# Fitting a helical minibinder to a SnoaL-like domain

A binder for this site on a bacterial SnoaL-like domain-containing protein has to solve two chemical problems at once. The surface offers aromatic and aliphatic side chains that favor burial, but among them lie acidic and basic groups that are costly to take out of water without a partner. All structures and binding changes described here were predicted by computation, and none was observed experimentally.

Target sequence: MSDTLEARLDALETRLRAAEDQLEIQNLLMTYGPLVDSATAEPAGKLWVEGGGYSFTLPDGGTRRLEAPDEIAGMYGWPGHLDLVNTGCAHLTATPKITVRGDEAEASGYSMVILREGERWFLWRAAVNHWTLKRTPDGWRIAERLNRALDGSEDSHAIMRKVLAA

Starting binder sequence: GRRRREKEGLSELYFNFLIAGGKRGRPVKNPEKKLRAIREFISKAKDKEIKEEAKELERRFKAFVAKAERRARRR

This is the structural model for those sequences.
């Protein structure tokens, strides 16, 4: 009797941890926008593991990777970014699909950047993202983020198809 | 150190390139000013790899500006 009850409790705890991992990762990824939109640079860089990366596409289709935490945090202090913050911007992360595999995870989803111009707001960038994540002693952290602009390219479609990875 | 500061400076130029990719079909605003900033970085950079990457960025930015101007004329 006590062994069967212990087995039931273990199973419930395993299911609870799986659900908690999903929620923790979702909250981690949703924290990014408000931090960057308020130029809260150091905490934004700490969403990544040390040595992790944020890669994004340039207007010509190539990519640039910034290394966490310092290069990522540094970006949110640059005059070009502060101009967006001071005018008004929103980095929106749509609810991602999250797959947890033990102490590693991946996520896929869309993101958008809204900028203010005068008294109107407009969509400046729409992108597909793929995140890899790692469990650390301080909780889940981003290992790598790839943000690819939605330009109709095969490269962007290949990233979208990562949603099929399980 | 100097390499870290130069790497950050290069990354800022890439970010400015990202921002310059504004609304499709419009020419890049003040492209000569932006290009001068890249060239000034190249002339001051001491790290060989960073300097060469900045030269590649210059080529990519010039190509982007030319493409944006061609698209704007077709409209």
């Amino acid at each position: 009797m006590s062994d069967t009850l212990e087995a039931r409790l273990d199973a419930l705890e395993t299911r609870l941890r799986a659900a908690e991992d999903q929620l923790e990762i979702q909250n981690l990824l949703m924290t990014y926008g408000p931090l960057v939109d308020s130029a809260t640079a150091e905490p934004a860089g700490k969403l990544w593991v040390e040595g992790g990366g944020y890669s994004f596409t340039l207007p010509d289709g190539g990519t640039r990777r910034l290394e966490a935490p310092d290069e990522i945090a540094g970006m949110y202090g640059w005059p070009g970014h502060l101009d967006l913050v001071n005018t008004g911007c929103a980095h929106l992360t749509a609810t991602p699909k999250i797959t947890v595999r033990g102490d590693e995870a991946e996520a896929s989803g869309y993101s958008m950047v809204i900028l203010r111009e005068g008294e109107r707001w407009f969509l400046w960038r729409a992108a597909v993202n793929h995140w890899t994540l790692k469990r650390t002693p301080d909780g889940w952290r981003i290992a790598e983020r790839l943000n690819r602009a939605l330009d109709g390219s095969e490269d962007s479609h290949a990233i979208m198809r990562k949603v099929l990875a399980a | 150190g100097r390499r870290r500061r130069e790497k950050e400076g290069l990354s800022e130029l890439y970010f400015n390139f990202l921002i310059a990719g504004g609304k499709r079909g419009r020419p890049v605003k003040n492209p000569e000013k932006k290009l001068r900033a890249i060239r000034e970085f190249i002339s001051k950079a001491k790290d060989k790899e960073i300097k060469e990457e900045a030269k590649e960025l210059e080529r990519r930015f010039k190509a982007f500006v030319a493409k944006a101007e061609r698209r704007a004329r077709r409209r």

The 75-residue binder met the target mainly through its first helix, with further contacts from its third. Each variant was built on and compared with the reference, meaning the best design up to that point, beginning with the starting binder. Edits always refer to binder residues.

## 1. I19→L

I19, in the binder's first helix, rested against target G80. Changing it to leucine was predicted to be beneficial, and this variant became the reference. L19 kept the G80 contact and also reached target W124. Leucine branches one carbon farther from the backbone than isoleucine, which probably let it meet the indole ring, and it is also more readily accommodated in a helix.

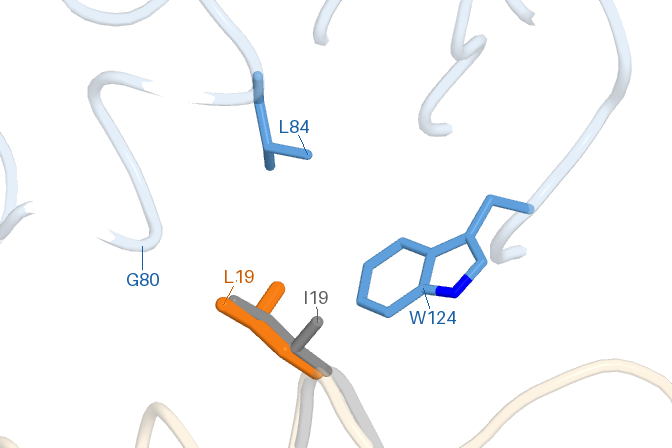
I19→L with target G80, L84 and W124, showing the old side chain in gray, the new one in orange and target residues in blue. Each close-up shows one of several predicted models, with close polar atoms joined by dashes; a bond that most other predictions lack is treated as absent in the text.

## 2. K23→Y

Binder K23 lay against F122, on a target strand. Tyrosine in its place was predicted to be neutral, so the reference stayed. Y23 touched the same ring, and binder G22 gained a backbone hydrogen bond to target W124. The aromatic group apparently offered little beyond what the lysine chain already supplied.

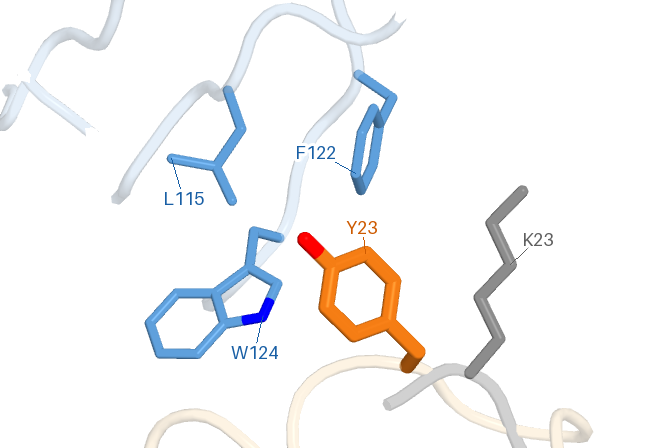
K23→Y with target L115, F122 and W124.

## 3. F17→V

F17, in the first helix, covered target L58, P59 and D60, where a strand runs into a loop. The prediction for valine was strongly deleterious, and the edit was dropped. V17 made no lasting contact with the target. Binder F15 lost target M75, while binder L18 left target F56 and W124 for D60. Valine was probably too short to reach the loop, and the surrounding interface rearranged.

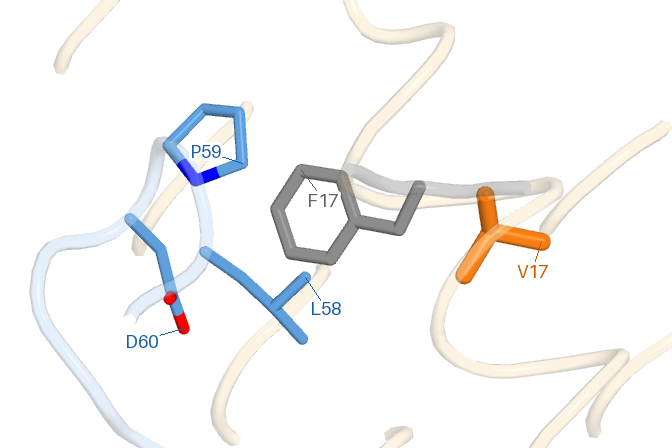
F17→V with target L58, P59 and D60.

## 4. S11→N

Binder S11 formed hydrogen bonds with target R64 and E71 and touched W78. Asparagine was predicted to be beneficial and was carried forward. N11 retained the R64 bond and the W78 contact and extended to target L66. The longer amide may have filled the space better while remaining a polar partner for arginine. The gain came despite losing the E71 bond and a salt bridge between binder K7 and target E67.

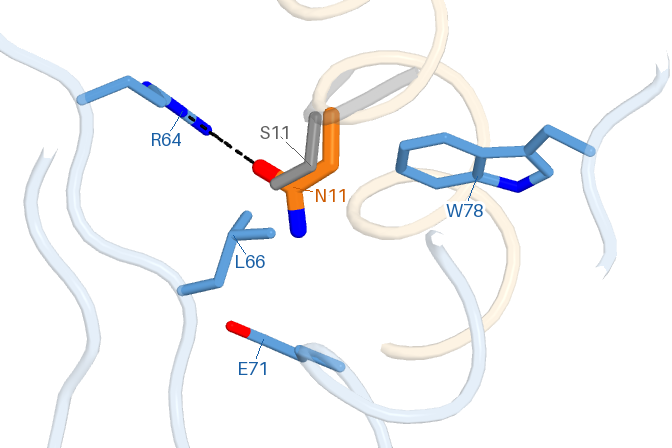
S11→N with target R64, L66, E71 and W78.

## 5. E53→L

From the third helix, binder E53 formed a salt bridge with target R64. Replacing it with leucine was predicted to be strongly deleterious, and E53 was retained. The variant could not be placed reliably on the target, so its contacts could not be read. A plausible cause was that R64, flanked by binder L10 and Y14, had lost the negative charge that compensated for its partial burial.

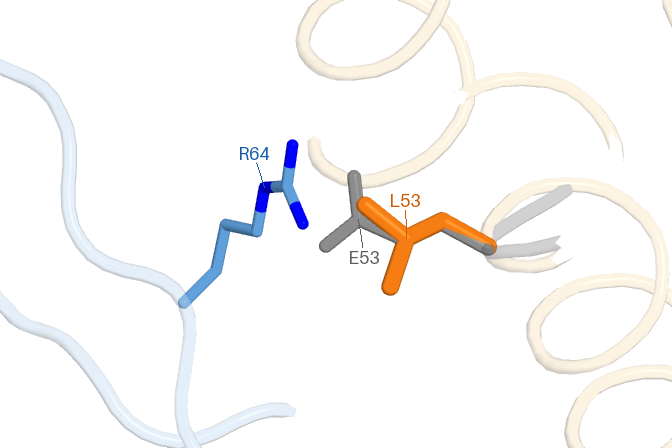
E53→L with target R64, the variant being overlaid on the earlier design's pose.

## 6. F17→L

Here leucine replaced the binder ring that lay across target L58, P59 and D60. The predicted effect was strongly deleterious, leaving the reference unchanged. L17 found no stable contact, and binder L18 gained target L58 while losing W124. Although longer than valine, leucine also seemed unable to replace the reach and flat face of phenylalanine.

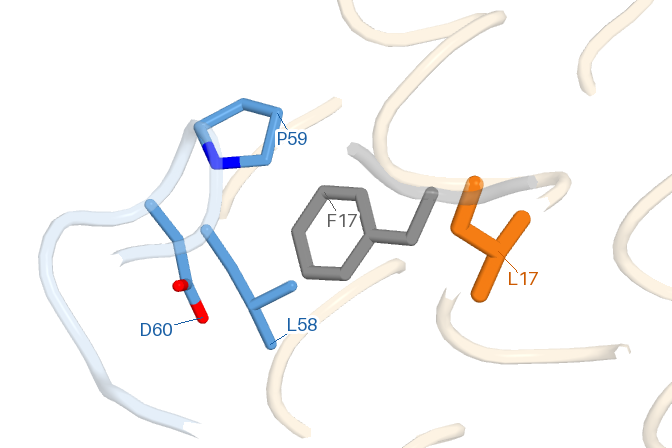
F17→L with target L58, P59 and D60.

## 7. E8→H

E8, in the first helix, only grazed target W78. Histidine proved neutral in the prediction and was not adopted. H8 nevertheless touched target G74 and W78 and formed a hydrogen bond with the latter. These additions may have repaid little more than the cost of displacing water, a reminder that new contacts need not improve predicted binding.

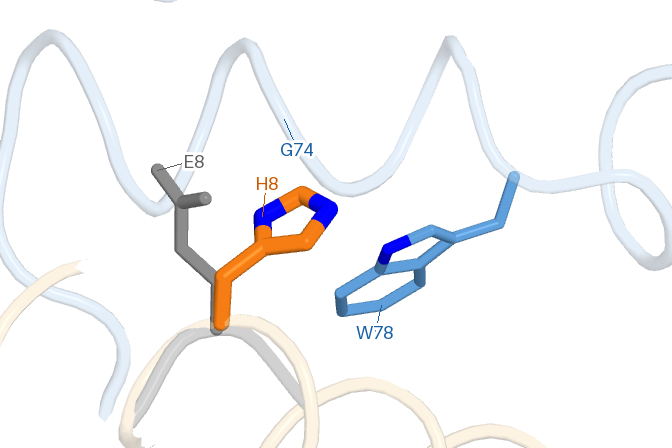
E8→H with target G74 and W78.

## 8. E8→L, E12→R and L18→F

All three edits fell in the first helix. Binder E8 skimmed target W78, E12 lay against it, and L18 sat on the strand residues F56 and W124. Together the edits were predicted to be deleterious, and none was kept. L8 met target E71, R12 touched W78 and P79, and F18 added R125 to the existing contacts. The contacts did not explain the decline, and no single edit could be blamed.

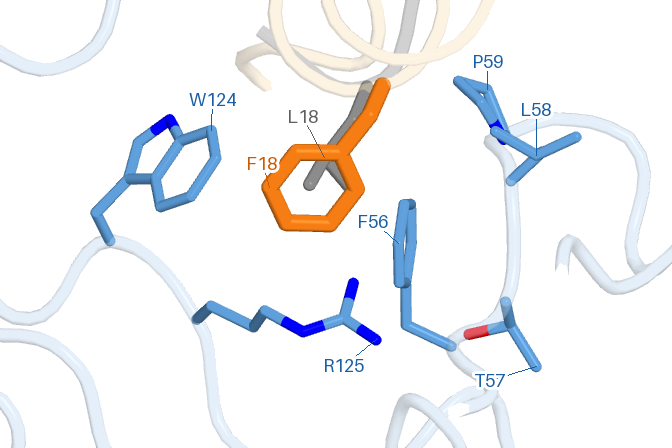
L18→F with target F56, T57, L58, P59, W124 and R125.

## 9. L10→I, L18→I and R60→D

Binder L10 leaned on target R64, and L18 on target F56 and W124. Binder R60, in the third helix, formed a salt bridge with target D60. This combination was predicted to be strongly deleterious and was discarded. I10 nearly lost R64, whereas I18 kept its partners and added target L58. The new binder aspartate sat close to target D60, turning an attractive pair into a repulsive one. That was a likely contributor, although the variant did not isolate it.

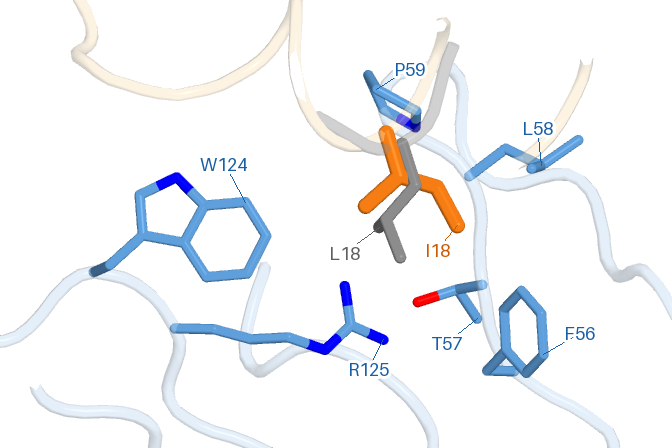
L18→I with target F56, T57, L58, P59, W124 and R125.

## 10. E8→L, F17→L and L19→M

In the reference, binder E8 brushed target W78, F17 covered L58, P59 and D60, and L19 touched G80 and W124. A strongly deleterious effect was predicted for the three edits, so the reference stood. L8 met target E71, M19 kept W124 but exchanged G80 for P59, and L17 again lacked a stable partner. F17→L alone had caused a large predicted loss and could have accounted for this one, leaving the other edits unresolved.

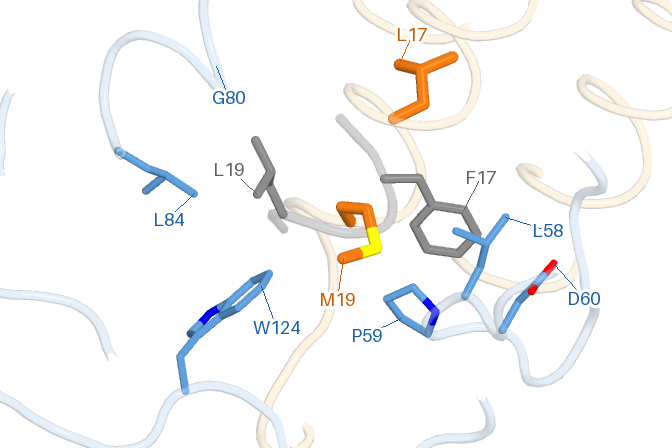
L19→M and F17→L with target L58, P59, D60, G80, L84 and W124.

## 11. R4→K, G22→R and K23→E

Near the start of the first helix, binder R4 formed a salt bridge with target D70. At its other end, G22 made only glancing contact with target W124, and K23 had no persistent partner in the current reference. The set was predicted to be beneficial, and all three edits entered the new reference.

K4 preserved the salt bridge, E23 remained unengaged, and R22 lay against target L115 and W124. Nearby, binder L18 gained target R125, L19 gained L84, and R24 formed a salt bridge with E117. The long arginine chain at position 22 may have covered surface that glycine could not, but the credit belonged to the edits as a group.

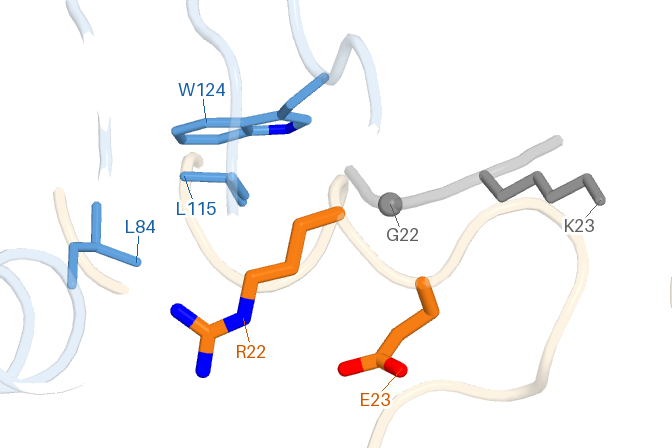
G22→R and K23→E with target L84, L115 and W124.

## 12. F17→L

This edit was now made in the new reference, where binder F17 still spanned target L58, P59 and D60. It was predicted to be deleterious, though less severely than before, and phenylalanine stayed. L17 reached only L58, and binder L19 lost target W124. The broader interface may have cushioned the change, but leucine still left the loop uncovered by position 17.

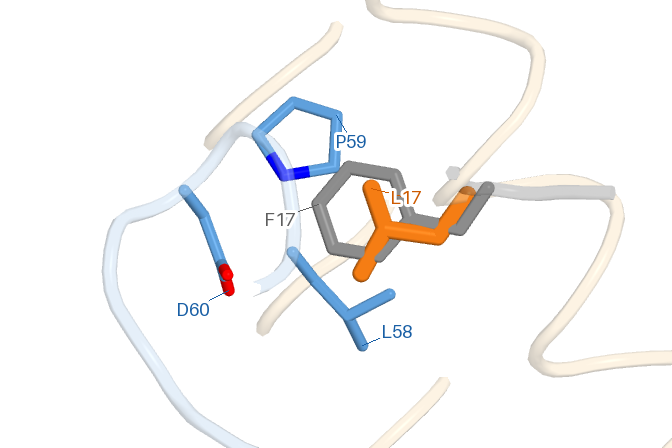
F17→L with target L58, P59 and D60.

## 13. L10→I

Binder L10 lay alongside target R64. Isoleucine was predicted to be neutral, and the reference was kept. I10 only grazed R64, while binder K7 lost its salt bridge with target E71 and approached the like-charged R64. The contacts did not explain why this was tolerated. The result did suggest that the large predicted loss in variant 9 arose mainly from its other edits.

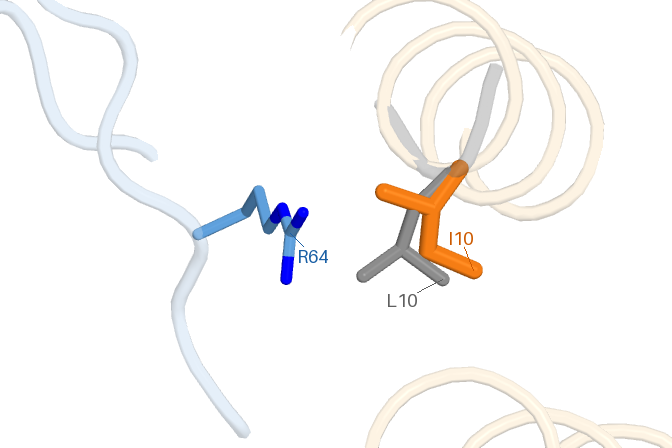
L10→I with target R64.

## 14. L18→E

Binder L18 now touched target F56, W124 and R125. For glutamate the prediction was deleterious, so leucine remained. E18 kept both aromatic contacts and formed a salt bridge with R125. The ion pair probably failed to repay the cost of partly burying a carboxylate beside two aromatic rings.

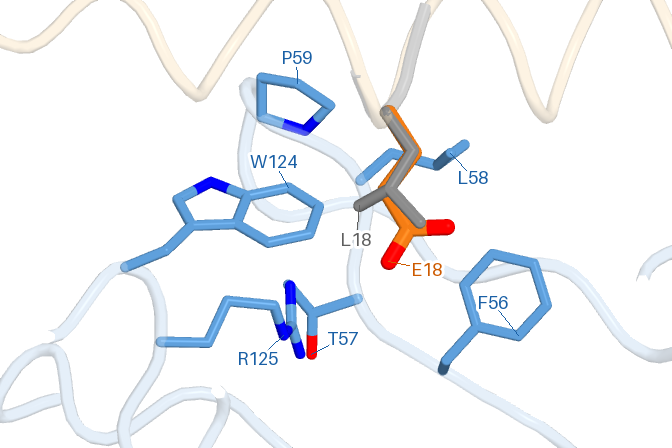
L18→E with target F56, T57, L58, P59, W124 and R125.

## 15. F15→L

F15, in the first helix, nestled among target M75, W78, G80 and H81. Leucine was predicted to be deleterious and was not retained. L15 kept M75 and W78 and gained F56, but lost G80 and H81. Binder N16 and L19 picked up target W78 as N11 lost it, and binder L18 lost target R125. The smaller side chain apparently could not span the patch, and its neighbors did not make up the difference.

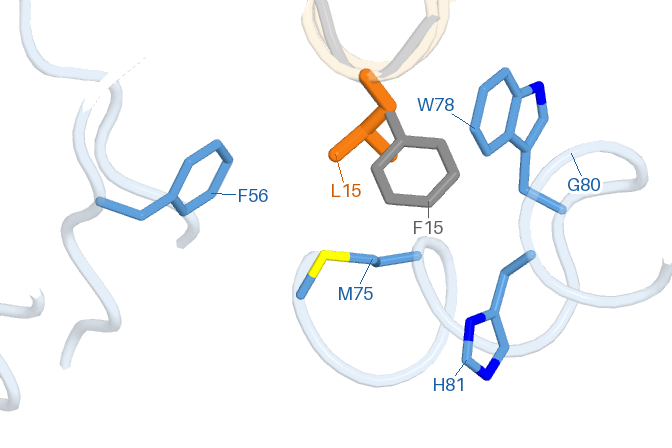
F15→L with target F56, M75, W78, G80 and H81.

## 16. K7→Q

Binder K7 formed a salt bridge with E71, on a target helix. The change to glutamine was predicted to be deleterious, and lysine was kept. Q7 only skimmed target R64 and E71. Farther away, binder L18 lost target R125, L19 lost L84, and R26 lost a salt bridge with E117. Since variant 13 had tolerated losing the E71 bridge, the cause may have been the loss of positive charge near an acidic patch, or the wider loosening.

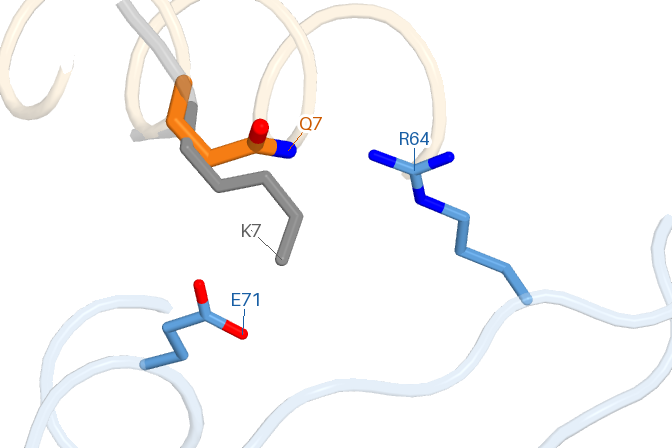
K7→Q with target R64 and E71.

## 17. E8→M, L18→E and R60→W

Binder E8 lightly touched target W78, L18 rested on F56, W124 and R125, and R60 paired with target D60. The three edits together were predicted to be strongly deleterious and were discarded. No reliable bound arrangement emerged. L18→E had been unfavorable alone, and removing the R60 salt bridge may have compounded it, but the separate contributions remained unknown.

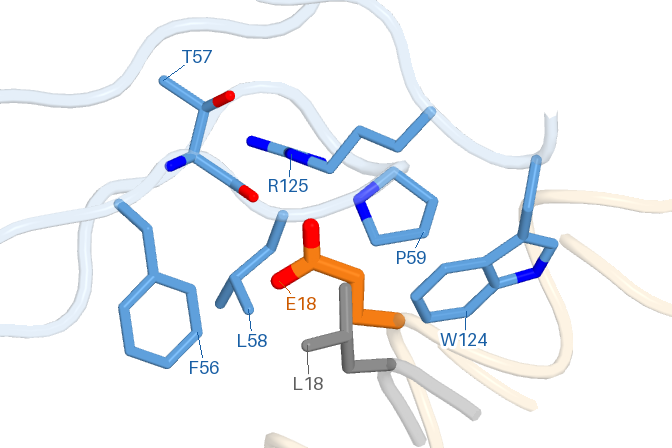
L18→E with target F56, T57, L58, P59, W124 and R125.

## The resulting design

Variant 11 was the best design overall, carrying R4→K, S11→N, I19→L, G22→R and K23→E. Its interface was modelled with confidence, and its predicted binding was far better than that of the starting binder.

Final binder sequence: GRRKREKEGLNELYFNFLLAGRERGRPVKNPEKKLRAIREFISKAKDKEIKEEAKELERRFKAFVAKAERRARRR

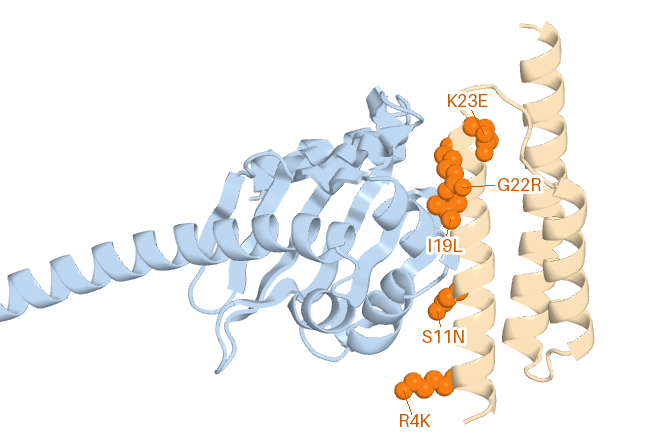
The final complex, with the target in pale blue, the binder in pale orange and side chains that differ from the start as orange spheres.

## What the target wants from a binder

The predictions favored a nonpolar face on the first helix, with phenylalanine at binder position 17 over the target's L58–D60 segment and at position 15 among M75, W78, G80 and H81. Smaller aliphatic residues fared worse at both. Leucine suited positions 18 and 19, against target F56, W124 and G80, whereas glutamate at 18 was unfavorable even with a salt bridge.

Around this core, the predictions favored matched polar partners: glutamate at binder position 53 and asparagine at 11 for target R64, and lysine at 7 near the acidic D70 and E71. A basic residue at position 4, arginine at 22 and arginine at 60 also belonged to the best design, although their effects were never isolated. Single edits at positions 8, 10 and 23 made little difference. The changes to avoid, on this computed evidence, were shrinking either phenylalanine, burying charge in the aromatic patch, removing the charges at positions 7 and 53, and probably placing an acid opposite target D60.